The target is an AraC effector-binding domain-containing protein from Bacillales.

Target sequence: MKQDQSISNEHNGRTELKHSLSIDPATRNPIEPARIEELPSFTLAGISTVTTNEAEFSDKGKIGKLFEQYYLHNISGQLAAYVQQDGHYSCYFNYEQGDAGRYEVMVGVHVREDLQGQYPESVKTFTVPAAKYAVFVTERGPIIEVVQRAWGDIWEWSHQSGNDRAFTGDFEYYGQNIDPNDGQAEIYIAIRQ

Starting minibinder sequence: MKLPRSSLGYIVAAFASPIRKLLKLREENGDSEEVQEVVREIEAFLKNYGASLDEVLEYIESE

The predicted pose of the binder on its target:
């Protein structure tokens, strides 16, 4: 789900995909977070994989298959009894080297922490630490496109002075019943306090 | 815009409900008219992403 013109900077060889998704400053608004929000820790349950941005901008990407498995196998339905909050999450964590290395991604739901869940074998949990977030709201439109564009904007934002990411867990939040042809999502980027 | 193959998973995710319906109906009814109606519906959505149903089904069956 991540689109970023400058992902190539992370691995020194990734250039071609990002140019078509590059932002012409004259045609788009400068990116700033819509708000800053502090959240307590919370627990996600879902399915996960380990990948890199280099892989994701090639034909070896794993996140697309993860989303396919999540939705096609109705993982949210299998977890419905444990859900704390409607909607679902795509969470990026266990960063080995910030946005330059391997990381884990989970697609899942926010679960009640006061229950001992009997999760399907493939389901894992991750407790997102309490953190301060820069929250970005995507444009409204085709959900794949607008989320990918927002990540590109976030990457540029995060490399500006004073925008230090914490890399403790970052996530996309998708509300209930998003129309994939005309949707909007929020992206929470953990920042240093 | 035509998306790379790795983006096919996101497309399946976005349209998982009708795709699940298609897979079930095809298994139960073969190439019936009911199945063909669902196929046409899905193909209309996929045009917005530059993808074909054959590409999507092949992707679902891969690894």
């Amino acid at each position: 789900m991540k689109q970023d013109q400058s992902i190539s900077n992370e691995h020194n060889g990734r250039t071609e995909l990002k140019h078509s998704l590059s932002i012409d400053p004259a045609t788009r608004n400068p990116i700033e977070p819509a708000r800053i929000e502090e959240l307590p820790s919370f627990t996600l349950a879902g399915i996960s994989t380990v990948t890199t941005n280099e892989a994701e901008f090639s034909d070896k990407g794993k996140i697309g298959k993860l989303f396919e498995q999540y939705y096609l196998h109705n993982i949210s339905g299998q977890l419905a009894a444990y859900v704390q909050q409607d909607g679902h999450y795509s969470c990026y964590f266990n960063y080995e080297q910030g946005d330059a290395g391997r990381y884990e991604v989970m697609v899942g739901v926010h679960v009640r922490e006061d229950l001992q869940g009997q999760y399907p074998e493939s389901v894992k949990t991750f407790t997102v630490p309490a953190a301060k977030y820069a929250v970005f709201v995507t444009e409204r439109g085709p959900i794949i496109e607008v989320v990918q564009r927002a990540w590109g904007d976030i990457w540029e934002w995060s490399h500006q002075s004073g925008n230090d990411r914490a890399f403790t867990g970052d996530f996309e939040y998708y509300g209930q019943n998003i129309d994939p042809n005309d949707g909007q999502a929020e992206i929470y980027i953990a920042i240093r306090q | 815009m035509k998306l790379p193959r790795s983006s096919l998973g996101y497309i399946v995710a976005a349209f998982a409900s009708p795709i699940r319906k298609l897979l079930k109906l095809r298994e139960e009814n073969g190439d019936s008219e009911e199945v063909q109606e669902v196929v046409r519906e899905i193909e209309a959505f996929l045009k917005n992403y530059g993808a074909s149903l054959d590409e999507v089904l092949e992707y679902i069956e891969s690894e």

Nothing here is measured in an assay: all structures and effects on binding are predictions.

## Mutant 1: Y59I

Binder Tyr59, in helix 3, lies against target Lys65 and Glu68 and hydrogen-bonds with Lys65. With Y59I, predicted binding is far looser than for the parent sequence, the best design so far. No reliable bound arrangement emerges. A short, branched isoleucine probably cannot replace the ring's packing or reach the Lys65 backbone.

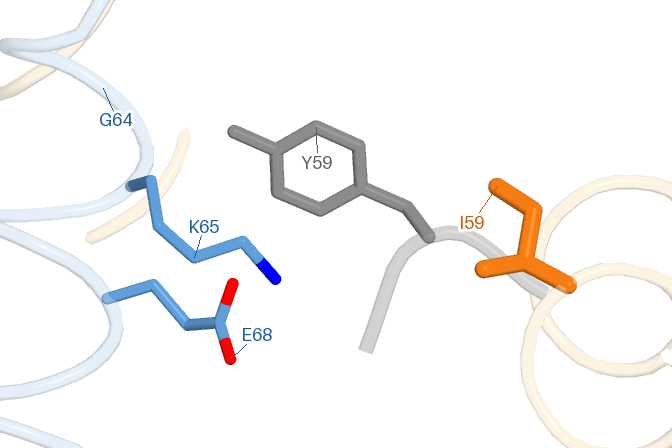
Y59I overlaid on the parent's pose near target Gly64, Lys65 and Glu68, with the old side chain gray, the new one orange and target residues blue. Throughout, dashed lines are the polar contacts of just the one model drawn; the discussion ignores those that don't recur across predictions.

## Mutant 2: S52T

Binder Ser52 sits in a loop and makes no lasting contact with the target. With S52T, the modelled association is on par with the parent sequence, so serine stays. The binder shifts, but Thr52 also stays off the target, which may be why its extra methyl matters little.

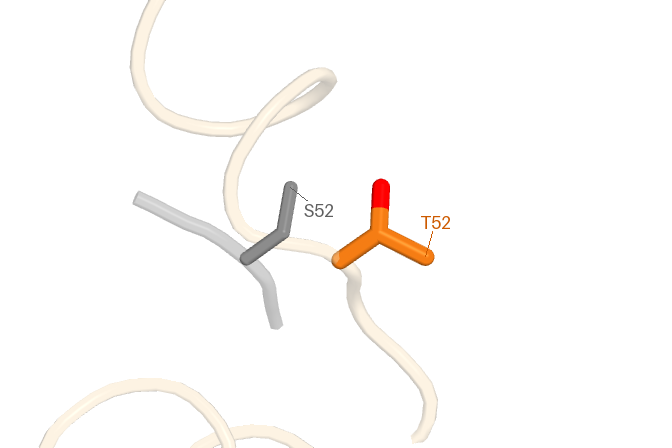
S52T, with no target residue near enough to draw.

## Mutant 3: A13Y

Binder Ala13, in helix 1, rests on target Phe67 and Tyr71. Checked in silico, A13Y looks like a downgrade. The mutant cannot be placed with confidence. The likely trouble is a large ring in a space suited to a methyl group.

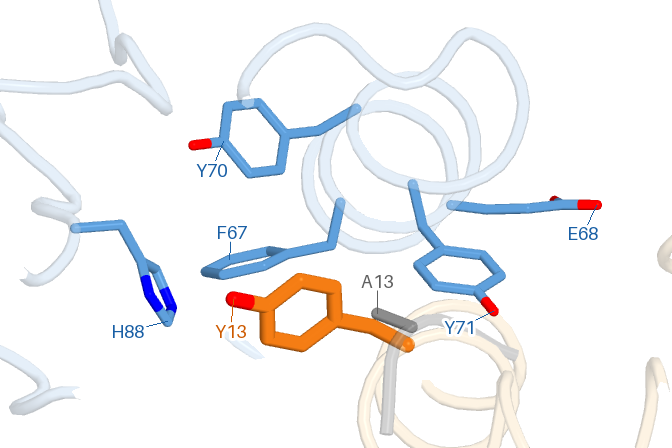
A13Y among target Phe67, Glu68, Tyr70, Tyr71 and His88.

## Mutant 4: A13L

A13L puts an aliphatic side chain on the same binder position, where alanine meets target Phe67 and Tyr71. This mutant is dropped, as it is predicted to bind far worse. Its placement is again uncertain, suggesting that hydrophobic character does not make up for excess bulk here.

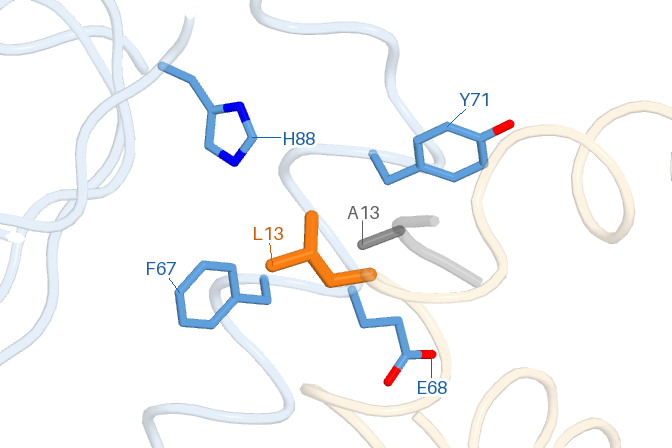
A13L beside target Phe67, Glu68, Tyr71 and His88.

## Mutant 5: A16L

Binder Ala16, a turn further along helix 1, touches target Tyr71. Carrying A16L, the binder is expected to be weaker than the parent sequence. No dependable complex is found. Alanine probably lets the helix lie close to the target ring, whereas leucine would hold it away.

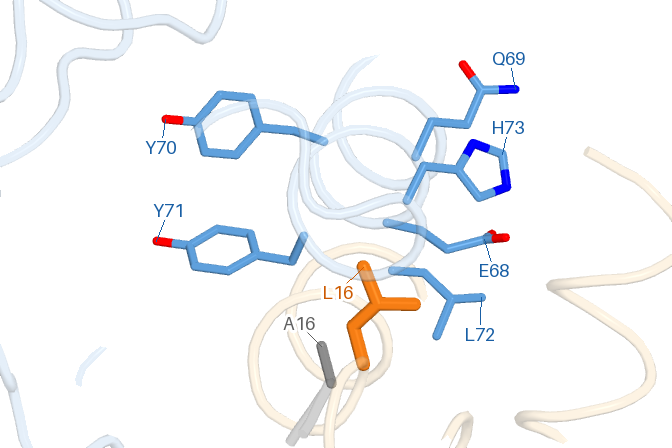
A16L overlaid on the parent's pose, with target residues Glu68 through His73.

## Mutant 6: I19K

Binder Ile19, in helix 1, makes a hydrophobic contact with target Leu72. The computed outcome for I19K is much looser binding. Lys19 has no trustworthy contacts to read, but a charged, flexible side chain is plausibly a poor partner for a leucine.

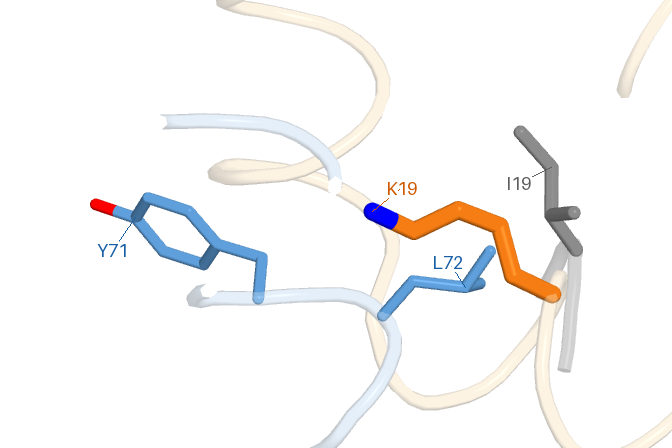
I19K overlaid on the parent's pose near target Tyr71 and Leu72.

## Mutant 7: L3I

Leu3, in the binder's N-terminal loop, has no consistent partner on the target. For the binder carrying L3I, the predicted association is favored over the parent sequence, and the swap is carried forward. The binder settles differently, yet Ile3 has no consistent partner either. The contacts do not explain the gain.

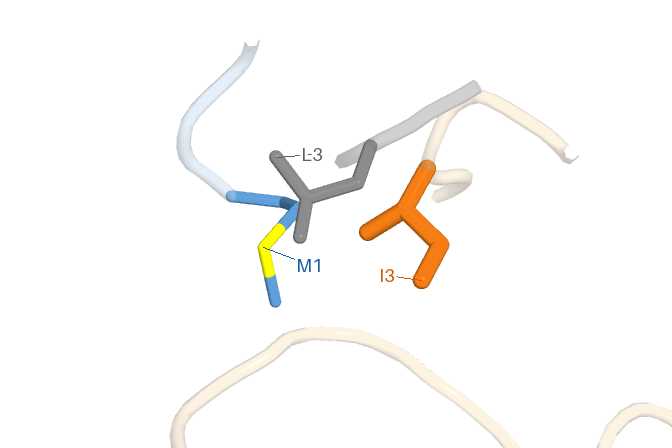
L3I with target Met1.

## Mutant 8: Y59H

Y59H puts a smaller ring in place of binder Tyr59, which packs against target Lys65 and Glu68 and hydrogen-bonds with the lysine. In silico, this looks like a severe downgrade. The bound position is unresolved. Aromatic character alone seems insufficient, perhaps because histidine lacks the reach of tyrosine's hydroxyl.

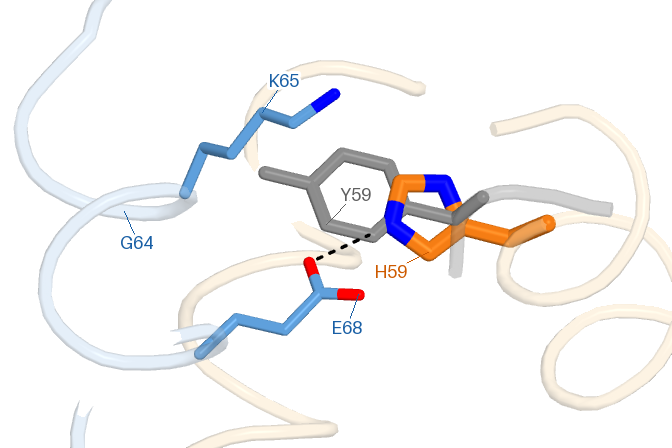
Y59H beside target Gly64, Lys65 and Glu68.

## Mutant 9: Y10R

Binder Tyr10, in helix 1, covers target Ile63, Gly64, Phe67 and Ile144. The Y10R mutant is set aside, with binding predicted to be worse. Arg10 keeps Phe67 and Ile144 and forms a salt bridge with target Glu10, but loses Ile63 and Gly64. The charge pair apparently does not repay the poorer coverage of this nonpolar patch.

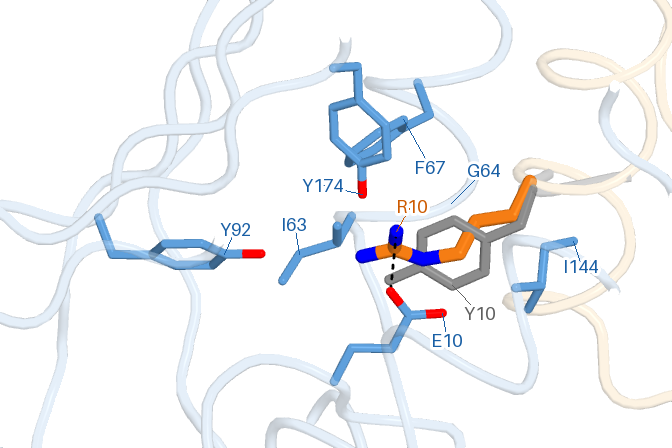
Y10R with target residues including Glu10, Ile63, Gly64, Phe67 and Ile144.

## Mutant 10: S17E

Binder Ser17 belongs to helix 1 but does not steadily engage the target. With S17E, the design is predicted to be a stronger binder, and it becomes the parent sequence. Glu17 is no more engaged, so the contacts offer no explanation. Glutamate favors helices more than serine does and might stabilize this one.

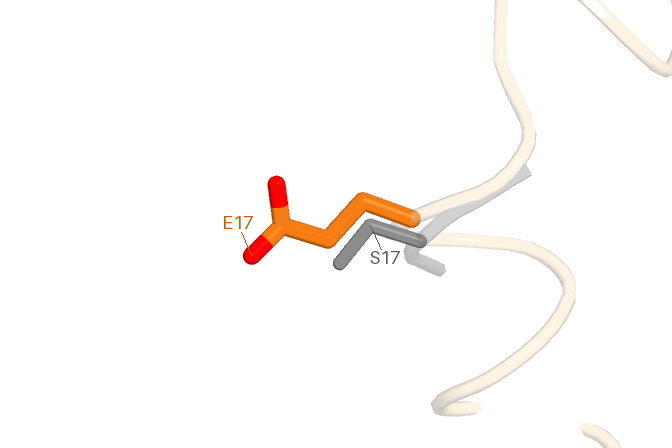
S17E, with no target residue within drawing range.

## Mutant 11: Y10G

Y10G removes the binder ring that lies on target Ile63, Gly64, Phe67 and Ile144. The predicted result is a far looser complex than with the parent sequence. No convincing placement remains. Glycine offers the patch no side chain, and its flexibility may also weaken helix 1.

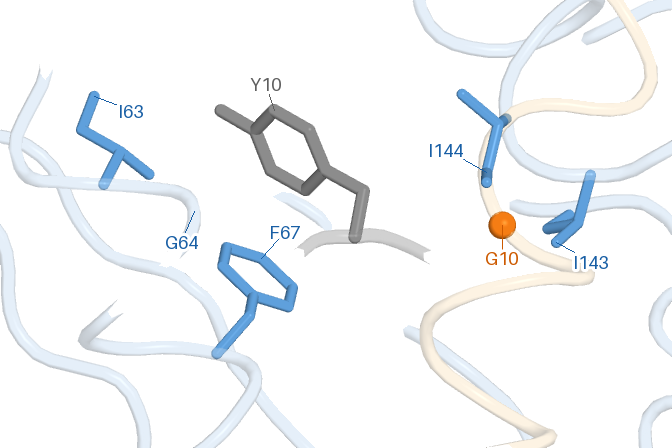
Y10G overlaid on the parent's pose near target Ile63, Gly64, Phe67, Ile143 and Ile144.

## Mutant 12: Y10L

Y10L offers leucine to the same target patch that binder Tyr10 covers. The modelled association is disfavored relative to the parent sequence. Leu10 retains target Gly64, Phe67 and Ile144 but misses Ile63, while binder Ala16 picks up target Leu72. Leucine and arginine both cost less than glycine, which suggests that partial coverage helps and the broad ring fits best.

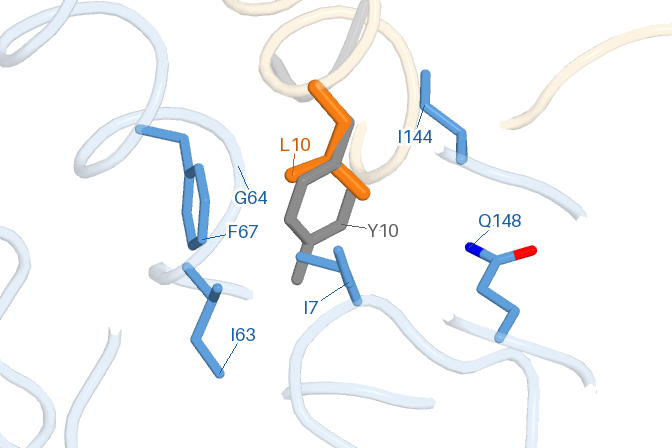
Y10L with target residues including Ile63, Gly64, Phe67 and Ile144.

## Mutant 13: Y59Q

Y59Q substitutes an amide side chain for binder Tyr59, the partner of target Lys65 and Glu68. By computation, the swap looks like a major step down. The mutant has no well-defined pose. Isoleucine, histidine and glutamine all fare badly, so the site probably needs tyrosine's combination of length, flat surface and terminal hydroxyl.

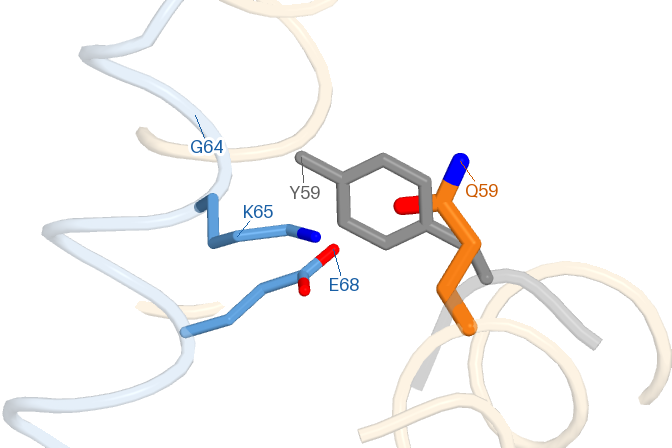
Y59Q beside target Gly64, Lys65 and Glu68.

## Mutant 14: E61R

Binder Glu61, in helix 3, has no persistent target contact, and E61R reverses its charge. The prediction is no gain and no loss, so the parent sequence stands. Arg61 also stays clear of the target, consistent with a position where charge matters little.

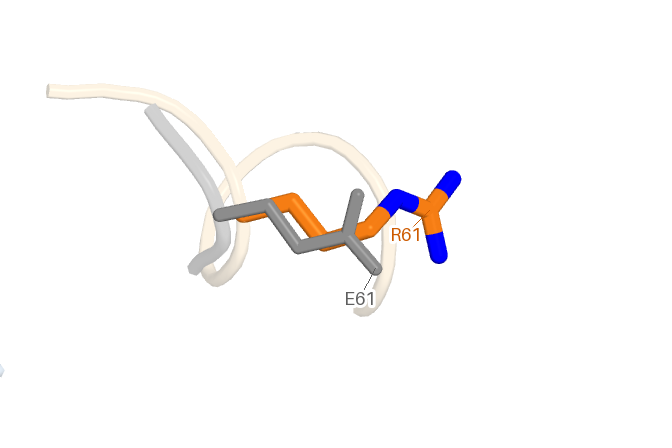
E61R, with no target residue close enough to show.

## Mutant 15: F15Y

In the parent sequence, Phe15 of helix 1 leans on Pro180 and Asn181 in a target loop. Carrying F15Y, the binder is expected to be stronger, and the swap is kept. Tyr15 holds Pro180 but no longer Asn181, and binder Phe45 in helix 2 now reaches Pro180 too. Aromatic rings pack well against proline, so a better fit around it may account for the gain.

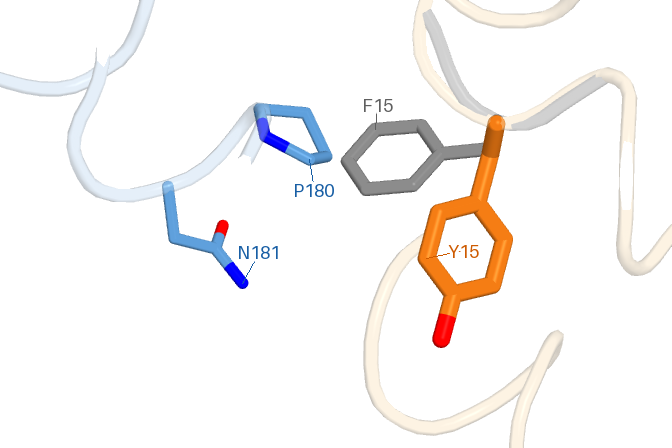
F15Y next to target Pro180 and Asn181.

## Mutant 16: R20A

Binder Arg20, in helix 1, hydrogen-bonds to the backbone of target Tyr71. With R20A, computed binding is far looser than for the parent sequence. Ala20 only grazes target Leu72, the binder moves, and its Ala14 meets target Ile144. Losing the hydrogen bond probably frees this part of the helix from its anchor.

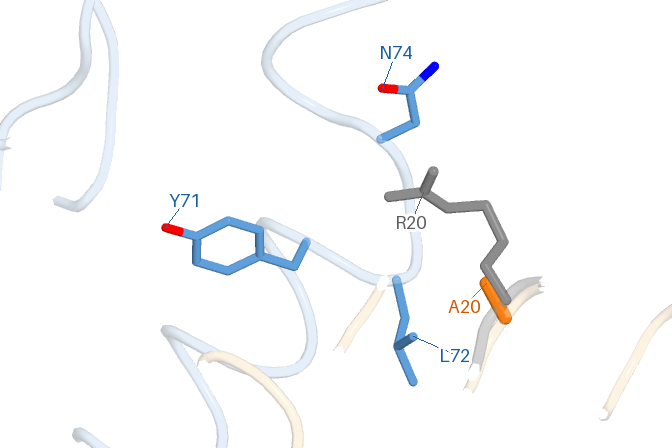
R20A near target Tyr71, Leu72 and Asn74.

## Mutant 17: A13S

A13S adds a hydroxyl to binder Ala13, which sits against target Phe67 and Tyr71. The predicted association is strongly disfavored relative to the parent sequence. Ser13 touches the same rings, so lost contacts are not the explanation. Burying an unpaired hydroxyl may be costly, and with the tyrosine and leucine results this suggests a site that needs something both small and nonpolar.

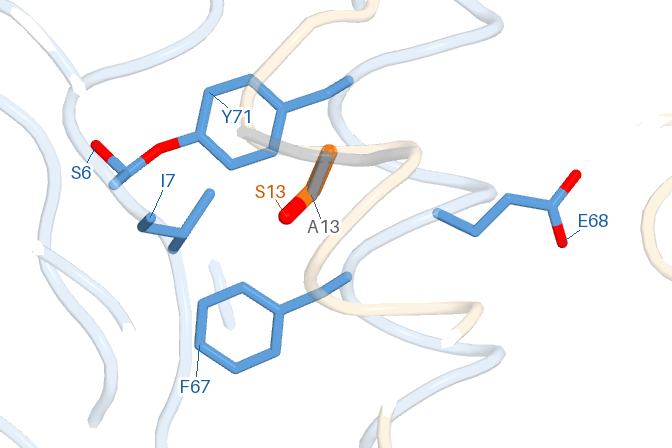
A13S with target residues including Phe67, Glu68 and Tyr71.

## Mutant 18: I11V

Binder Ile11, in helix 1, just brushes target Ile144. Checked in silico, I11V looks like an upgrade, and it is retained. Val11 touches Ile144 just as lightly, but the binder repositions and its Ser6 now rests on target Asp59. The benefit may come from this adjusted seating more than from valine's own contact.

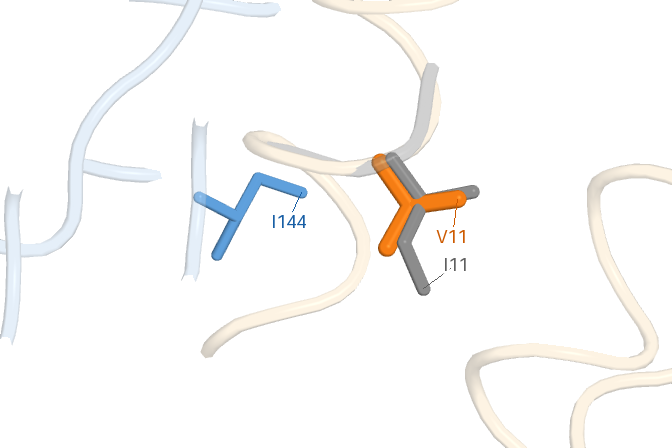
I11V beside target Ile144.

## The design and the target's preferences

The best design overall carries L3I, I11V, F15Y and S17E, and it is predicted to bind far better than the start, with a confidently modelled interface.

Final sequence: MKIPRSSLGYVVAAYAEPIRKLLKLREENGDSEEVQEVVREIEAFLKNYGASLDEVLEYIESE

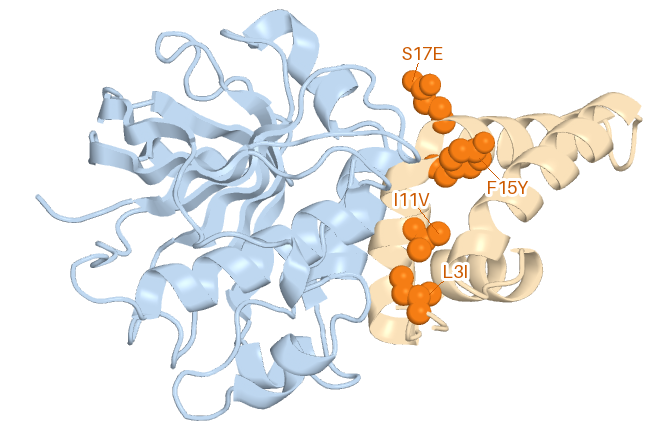
The whole final complex, with the target pale blue, the binder pale orange and the side chains that differ from the start as orange spheres.

The predictions favor a binder whose helix 1 lies close against target Phe67, Tyr71 and Leu72. On that helix, they favor a broad ring at position 10, alanine at 13 and 16, a hydrophobic residue at 19, and arginine at 20 to reach the target backbone. Tyrosine is preferred to phenylalanine at binder position 15, beside target Pro180. In helix 3, Tyr59 is preferred to every replacement tried against target Lys65 and Glu68.

Binder positions with little or no direct contact can still matter: Ile3, Val11 and Glu17 are favored, while the swaps at 52 and 61 make little difference. The changes to avoid, by these predictions, are bulk at 13 or 16, polarity at 13, a positive charge at 19, shortening Arg20, and giving up the tyrosine at 10 or 59.